Editing a minibinder against dynein light chain

The target was dynein light chain from Petrosaviidae.

Target sequence: MGTKGSQRLAVDGQRRRRSVSGTTIGAKQAAALLHVKVIAAEMAEFMQVHAFRSARRACAQQGDRFSTKQVASEIKKEFDKTYGPTWHCIVGTSFGSFVTHSRGCFLYFTMDNILIMLFMTRSHELLTS

Starting binder: SRLILTIRPPEDPEEHRTMVFNDEDGKFVVISLIDGKVEIIKSEDVELEASVEEVENEDGGIDIVVRVDASMDFSPFPVNIDDEPNVEIEIQ

This is the structural model for those sequences.
């Protein structure tokens, strides 16, 4: 069984690739390797893999005091940079949230006993004009 | 505990709406409105019954009311809610 992530990376071959391995890793394989459990996903597999790696990197950059706010900010910044605005990221151990998000742009997963919710909005930004 | 959501469907077909509740025990409930249909995902240790009803709102449109009884405490946590509210939340 092929993965959607690898095919989409091939289609985007003219764009500069970000620092992922660049091909062929499915979201289930990446989640297992990175010790991630996906709770809900409405997102292409290559983007899920990107999110898992971004989350691992953001957590690894934490110093003596772990900051969920800084982790969320780093993931959001990476996704805004890579896929365009506007992404939102919530990191915590307990929370309630209601979000309106773009189709294909919602991911909710756990990593190291923290919960990470990542989603994109587009229409609400346009309403501010 | 009981959760009642009144959700206004998005006018834009490229938008979906998702409600997430989780607690410090690792229990979770995710309720999504996708293309006019309600989907519910929960952790295995949550017992849940739900009903879905369409109701007419004050503007003449249709809202989706989701009523959830679950073995989870929905009491307030620090909550991020889209405040151009396309949702009304009642927790009992």
């Amino acid at each position: 069984m092929g993965t959607k992530g690898s095919q989409r990376l091939a289609v985007d071959g003219q764009r500069r690739r970000r620092s992922v391995s660049g091909t062929t890793i499915g979201a289930k394989q990446a989640a297992a390797l990175l010790h991630v459990k996906v709770i809900a996903a409405e997102m292409a597999e290559f983007m899920q893999v990107h999110a898992f790696r971004s989350a691992r990197r953001a957590c690894a950059q934490q110093g003596d005091r772990f900051s969920t706010k800084q982790v969320a900010s780093e993931i959001k910044k990476e996704f805004d940079k890579t896929y365009g605005p506007t992404w939102h990221c919530i990191v915590g151990t307990s929370f309630g949230s209601f979000v309106t998000h773009s189709r294909g742009c919602f991911l909710y997963f756990t990593m190291d006993n923290i919960l990470i919710m990542l989603f994109m909005t587009r229409s609400h930004e346009l309403l501010t004009s | 505990s009981r959760l009642i959501l009144t959700i206004r469907p998005p006018e834009d077909p490229e938008e979906h709406r998702t409600m997430v509740f989780n607690d410090e025990d690792g229990k979770f409930v995710v309720i999504s409105l996708i293309d006019g249909k309600v989907e519910i995902i929960k952790s295995e240790d949550v017992e849940l019954e739900a009903s879905v009803e369409e109701v007419e709102n004050e503007d003449g449109g249709i809202d989706i009311v989701v009523r959830v009884d679950a073995s989870m405490d929905f009491s307030p946590f620090p909550v991020n809610i889209d405040d151009e509210p396309n949702v009304e939340i009642e927790i009992q």

Every structure described here, and every gain, loss or tie, was computed rather than measured.

1. The first edit, M19Y in binder strand 2, had a strongly negative predicted effect. Methionine had rested against target S97 and F98. Tyrosine kept only F98, and the pose shifted, bringing binder I81 onto F98 too. A rigid ring probably fitted this spot less easily than a flexible chain. The starting design remained the reference, the best design so far and the basis of the next round.

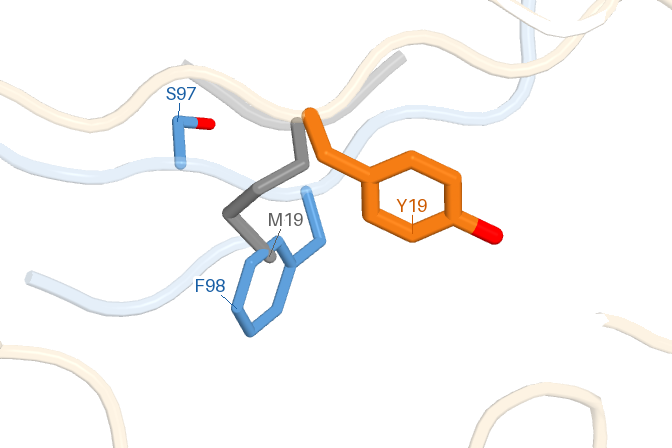
M19Y beside target S97 and F98, with the old side chain gray, the new one orange and target residues blue. Only one of the repeated predictions is pictured each time, with dashes for its possible hydrogen bonds; some don't hold up in repeat predictions, and the text doesn't count them.

2. V30A and I81V together gave a poorer predicted binder and were dropped. In strand 3, alanine lost valine's contact with target Y108. Loop residue V81 reached target V99 and F119, while binder N86 replaced I7 against target F98. Uncovering Y108 may have been costly, but neither edit was tested alone.

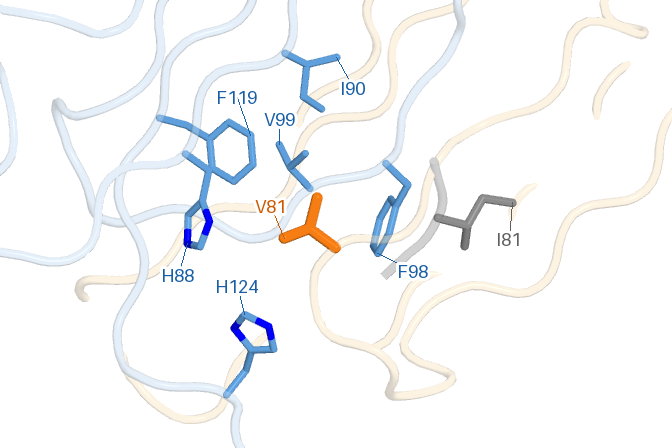
I81V, with the old binder laid onto the new pose, among target H88, I90, F98, V99, F119 and H124.

3. The calculation favored R17Q, which became the reference. This strand 2 position still lay against target F98 and T100, although its hydrogen bond to T100 disappeared, as did a salt bridge from binder D35 to target R103. Binder V20, F21 and E84 gained contacts with target S97, G96 and F98, respectively. The shorter, neutral side chain may have let its neighbors settle closer.

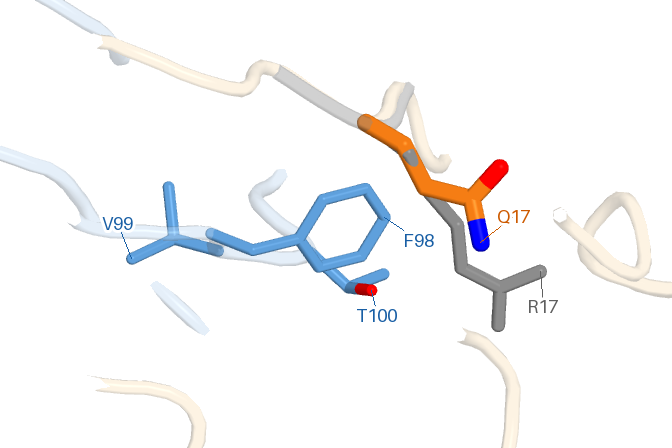
R17Q near target F98, V99 and T100, with the old binder superimposed on the new pose.

4. E14N and D83N, both in loops, were computed to be favorable and were carried forward together. N14 kept the backbone hydrogen bond to target R103 but gave up glutamate's salt bridge and packing there. Position 83 had no lasting target contact in either form. Elsewhere, binder P13 and D35 engaged R103, and binder E24 made a backbone hydrogen bond with target T93. The credit cannot be divided between the two edits.

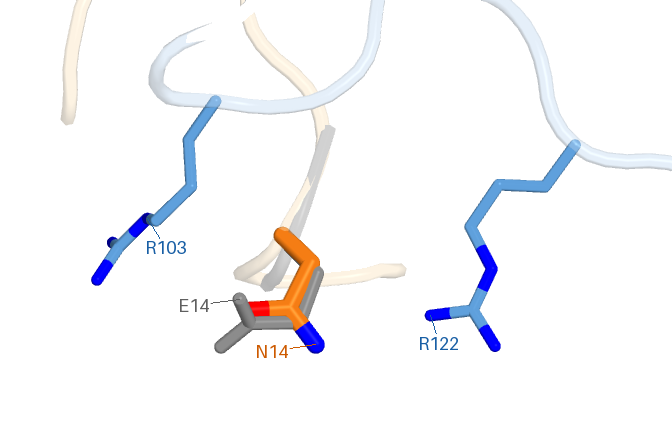
E14N alongside target R103 and R122.

5. For N14D the predicted effect was negative, so asparagine stayed. Aspartate formed salt bridges with target R103 and R122, and binder D12 also paired with R122. However, the hydrogen bonds from binder P13 to target R103 and from binder E24 to target T93 were lost. Exposed charge pairs often yield little net benefit, and these apparently did not cover the losses.

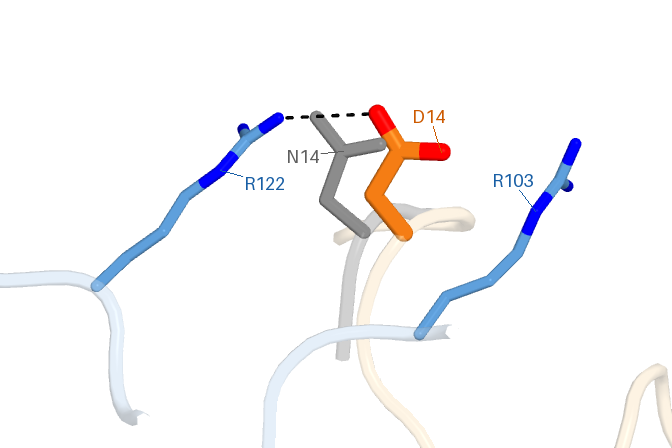
N14D with target R103 and R122, the old binder overlaid on the new pose.

6. E84A was disfavored by the calculation and set aside. The loop glutamate had lain along target F98, V99 and T100, hydrogen bonding to both the backbone and side chain of T100. Alanine made no persistent contact, presumably because it lacked both the reach and the polar tip.

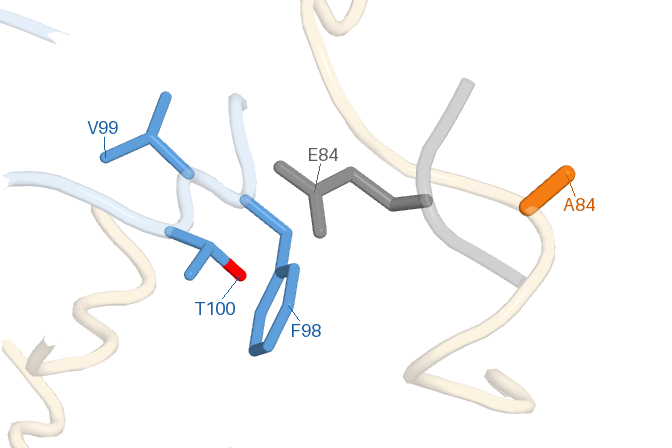
E84A next to target F98, V99 and T100.

7. F77L produced a better predicted binder and became the new reference. Phenylalanine had touched target S94, F95 and G96. Leucine retained the first two, and neighboring binder P78 gained contact with S94. A smaller hydrophobic side chain may have let this loop sit more snugly.

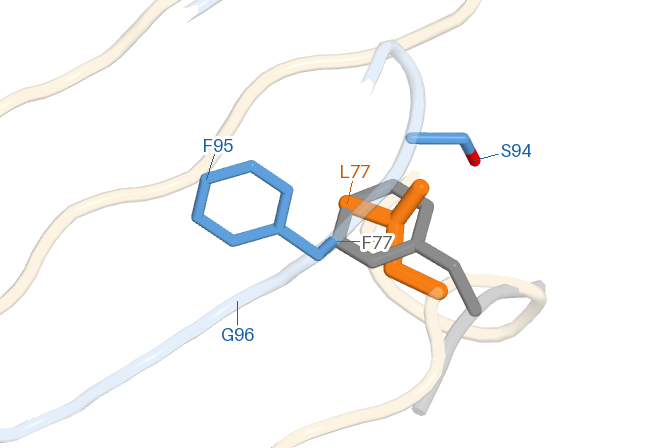
F77L against target S94, F95 and G96.

8. N80E was computed to be highly unfavorable and was not kept. Asparagine's backbone had hydrogen bonded to the backbones of target G96 and F98, whereas glutamate only grazed G96 and S97. Binder M19 and V20 also lost some packing. The bonds belonged to the main chain, but the side chain probably influenced whether the loop could present them.

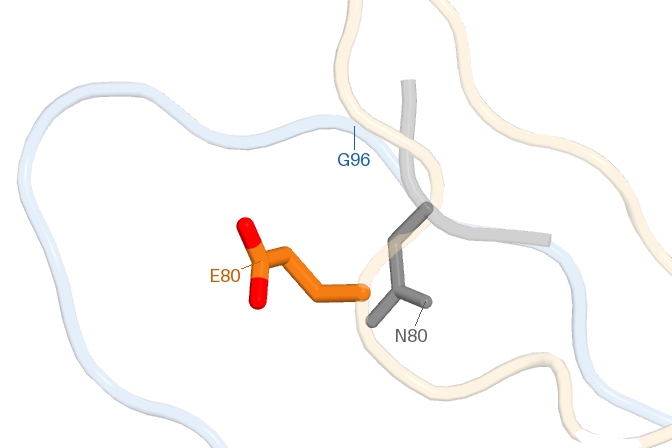
N80E near target G96, with the old binder placed onto the new pose.

9. E84V gave a much poorer predicted binder, leaving the reference unchanged. Valine touched target F98 but lost V99 and the hydrogen bonds to T100, although binder Q17 picked up a bond to T100. Together with round 6, this suggested that glutamate's length and polar end mattered. The contacts did not explain why valine's penalty was so large.

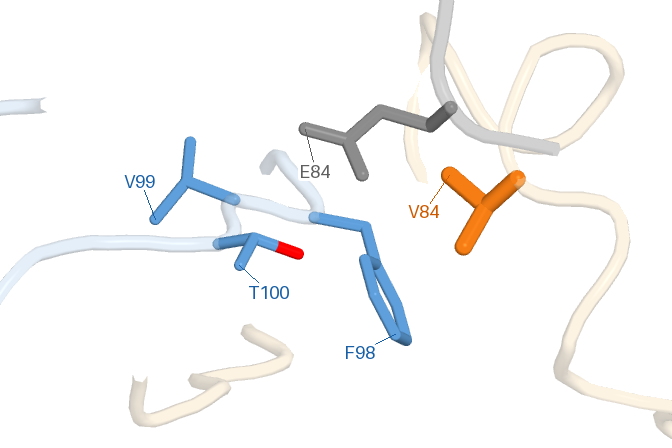
E84V beside target F98, V99 and T100.

10. The predicted effect of N22H in strand 2 was neutral, and the reference kept N22. Histidine preserved the backbone pairing with target F95, the hydrogen bond to Y108 and the contact with L115. It added packing against Y108 but lost the bond to target T93, while binder V20 and F21 shed contacts. Gains and losses seemingly balanced.

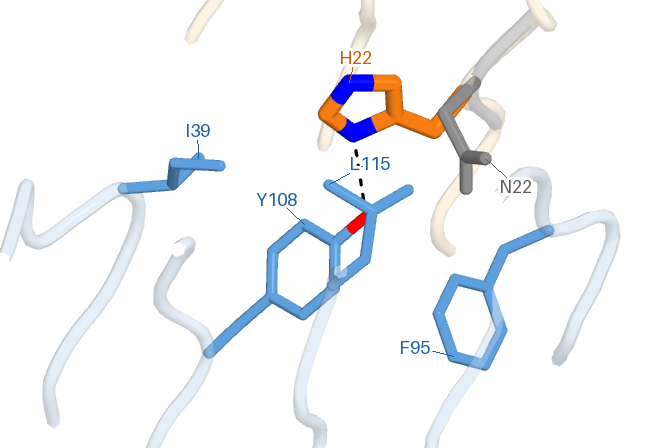
N22H among target I39, F95, Y108 and L115, with the old binder aligned to the new pose.

11. H16N with I41V was strongly disfavored by the calculation, and both were discarded. N16 kept histidine's hydrogen bonds to target E42 and H101 but no longer leaned on R103. Position 41, in strand 4, only skimmed target I39 before and after. The pose moved, and binder I7 and M19 lost packing. Either smaller side chain could have contributed.

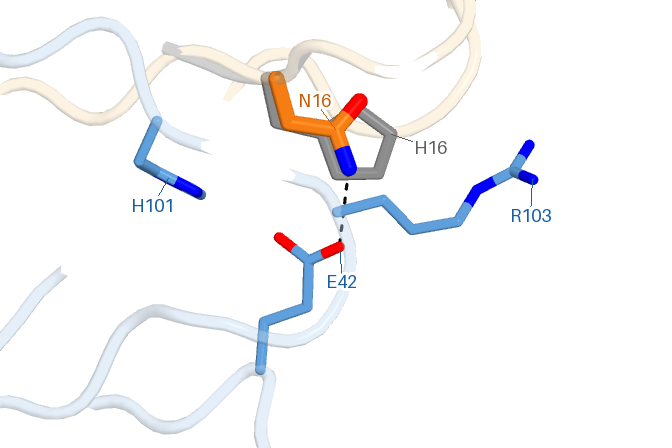
H16N with target E42, H101 and R103.

12. E24M had a large negative predicted effect and was rejected. The loop's backbone hydrogen bond to target T93 vanished, and methionine found no stable partner. Binder I7 and M19 lost contacts, while V20, P78 and V79 gained some. A hydrophobic residue may have altered the turn that positioned this backbone.

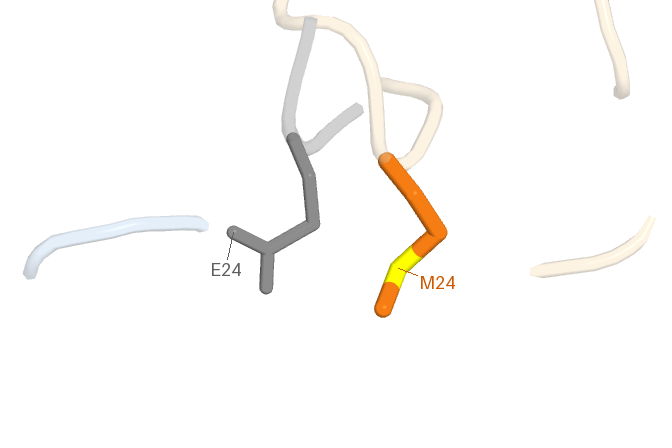
E24M, with the old binder laid over the new pose and no target residue close enough to draw.

13. E24R was computed to be very unfavorable, so glutamate remained. Arginine merely brushed target T93 and S94, and both it and binder N22 lacked the earlier bonds to T93. Since neutral and positive replacements each lost the backbone link, glutamate plausibly helped shape this loop, even without a salt bridge to the target.

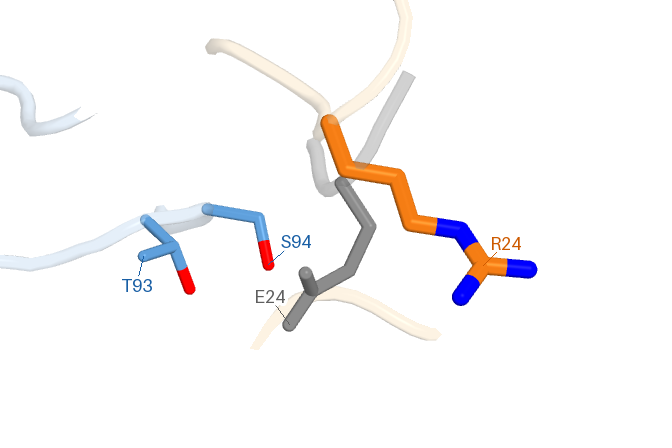
E24R near target T93 and S94.

14. With F28L in strand 3, the design was a far poorer predicted binder, and the reference stood. Leucine kept the contact with target I39 and added Y108, but the pose shifted. Binder I7 left target F98, and binder M19 left target G96 and S97. Despite new bonds from binder N22 and V79, the result suggested that the aromatic ring helped set the binder's seating.

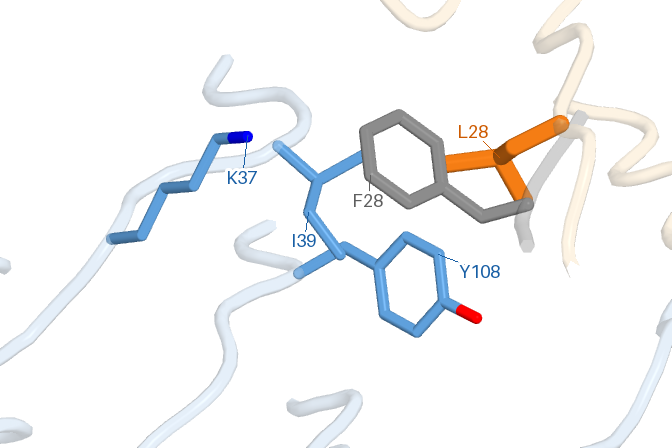
F28L beside target K37, I39 and Y108.

15. The calculation heavily disfavored D23E in strand 2, and it was not adopted. Both side chains made only marginal contact around target S94. Yet binder N22 lost its bond to target T93 and its packing against F95, and binder M19 lost target G96. With charge unchanged, the extra methylene probably acted indirectly, through local geometry.

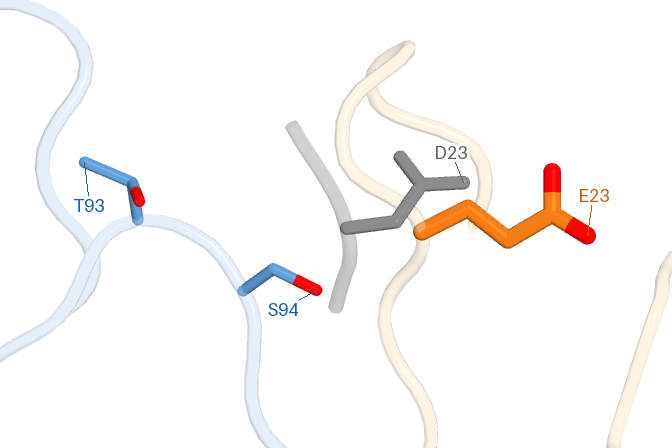
D23E next to target T93 and S94.

16. N80I had a negative predicted effect and was left out. Unlike glutamate, isoleucine preserved the backbone bonds to target G96 and F98, which may explain its milder penalty. It even added a bond to target S97 and contacts with I90 and F95. However, binder V20 lost target F95 and binder P78 lost target S94, perhaps because the branched side chain displaced its surroundings.

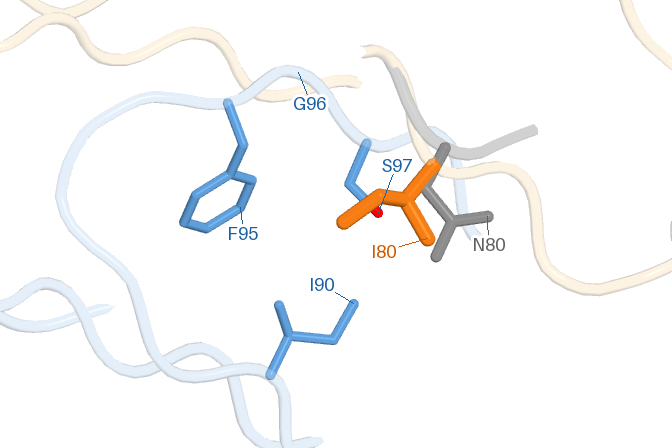
N80I among target I90, F95, G96 and S97, with the old binder superimposed on the new pose.

The best design overall came from round 7 and carried E14N, R17Q, F77L and D83N. It was a far better predicted binder than the start, with a confidently modelled interface.

Final binder: SRLILTIRPPEDPNEHQTMVFNDEDGKFVVISLIDGKVEIIKSEDVELEASVEEVENEDGGIDIVVRVDASMDFSPLPVNIDNEPNVEIEIQ

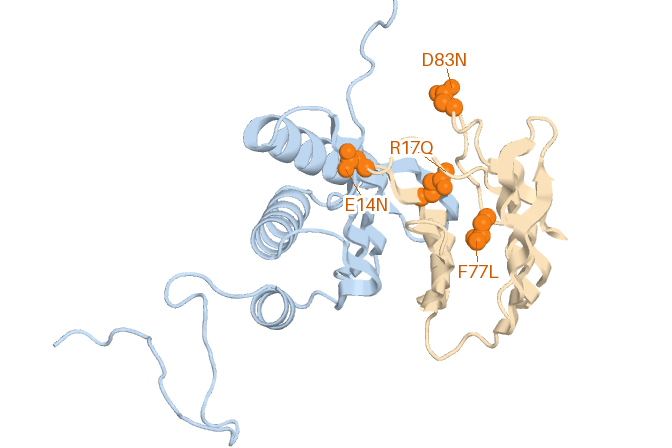
The whole final complex, with the target pale blue, the binder pale orange and side chains that differ from the start as orange spheres.

Against this target, the predictions favor a binder built around backbone pairing. Binder residues 14, 16, 18, 20, 22 and 24 bond to target R103, H101, V99, S97, F95 and T93, respectively, while binder P78 and N80 add backbone bonds in the target's G96 to F98 stretch. Polar side chains reinforce this arrangement: binder H16 with target E42, T18 with target H101, asparagine or histidine at 22 with target Y108, and E84 with target T100.

For packing, the calculations prefer flexible M19 and neutral Q17 beside target F98, aromatic F28 against target I39, and leucine at 77 beside target S94 and F95. Binder V20 and V30 cover target Y108. Neutral asparagine is favored over aspartate at 14, and D23, E24 and N80 are best retained, apparently for the backbone shape they support. The predictions argue against a bulky ring at 19, a short nonpolar residue at 84, and new salt bridges or hydrophobic contacts gained at the expense of the existing strand pairing and packing.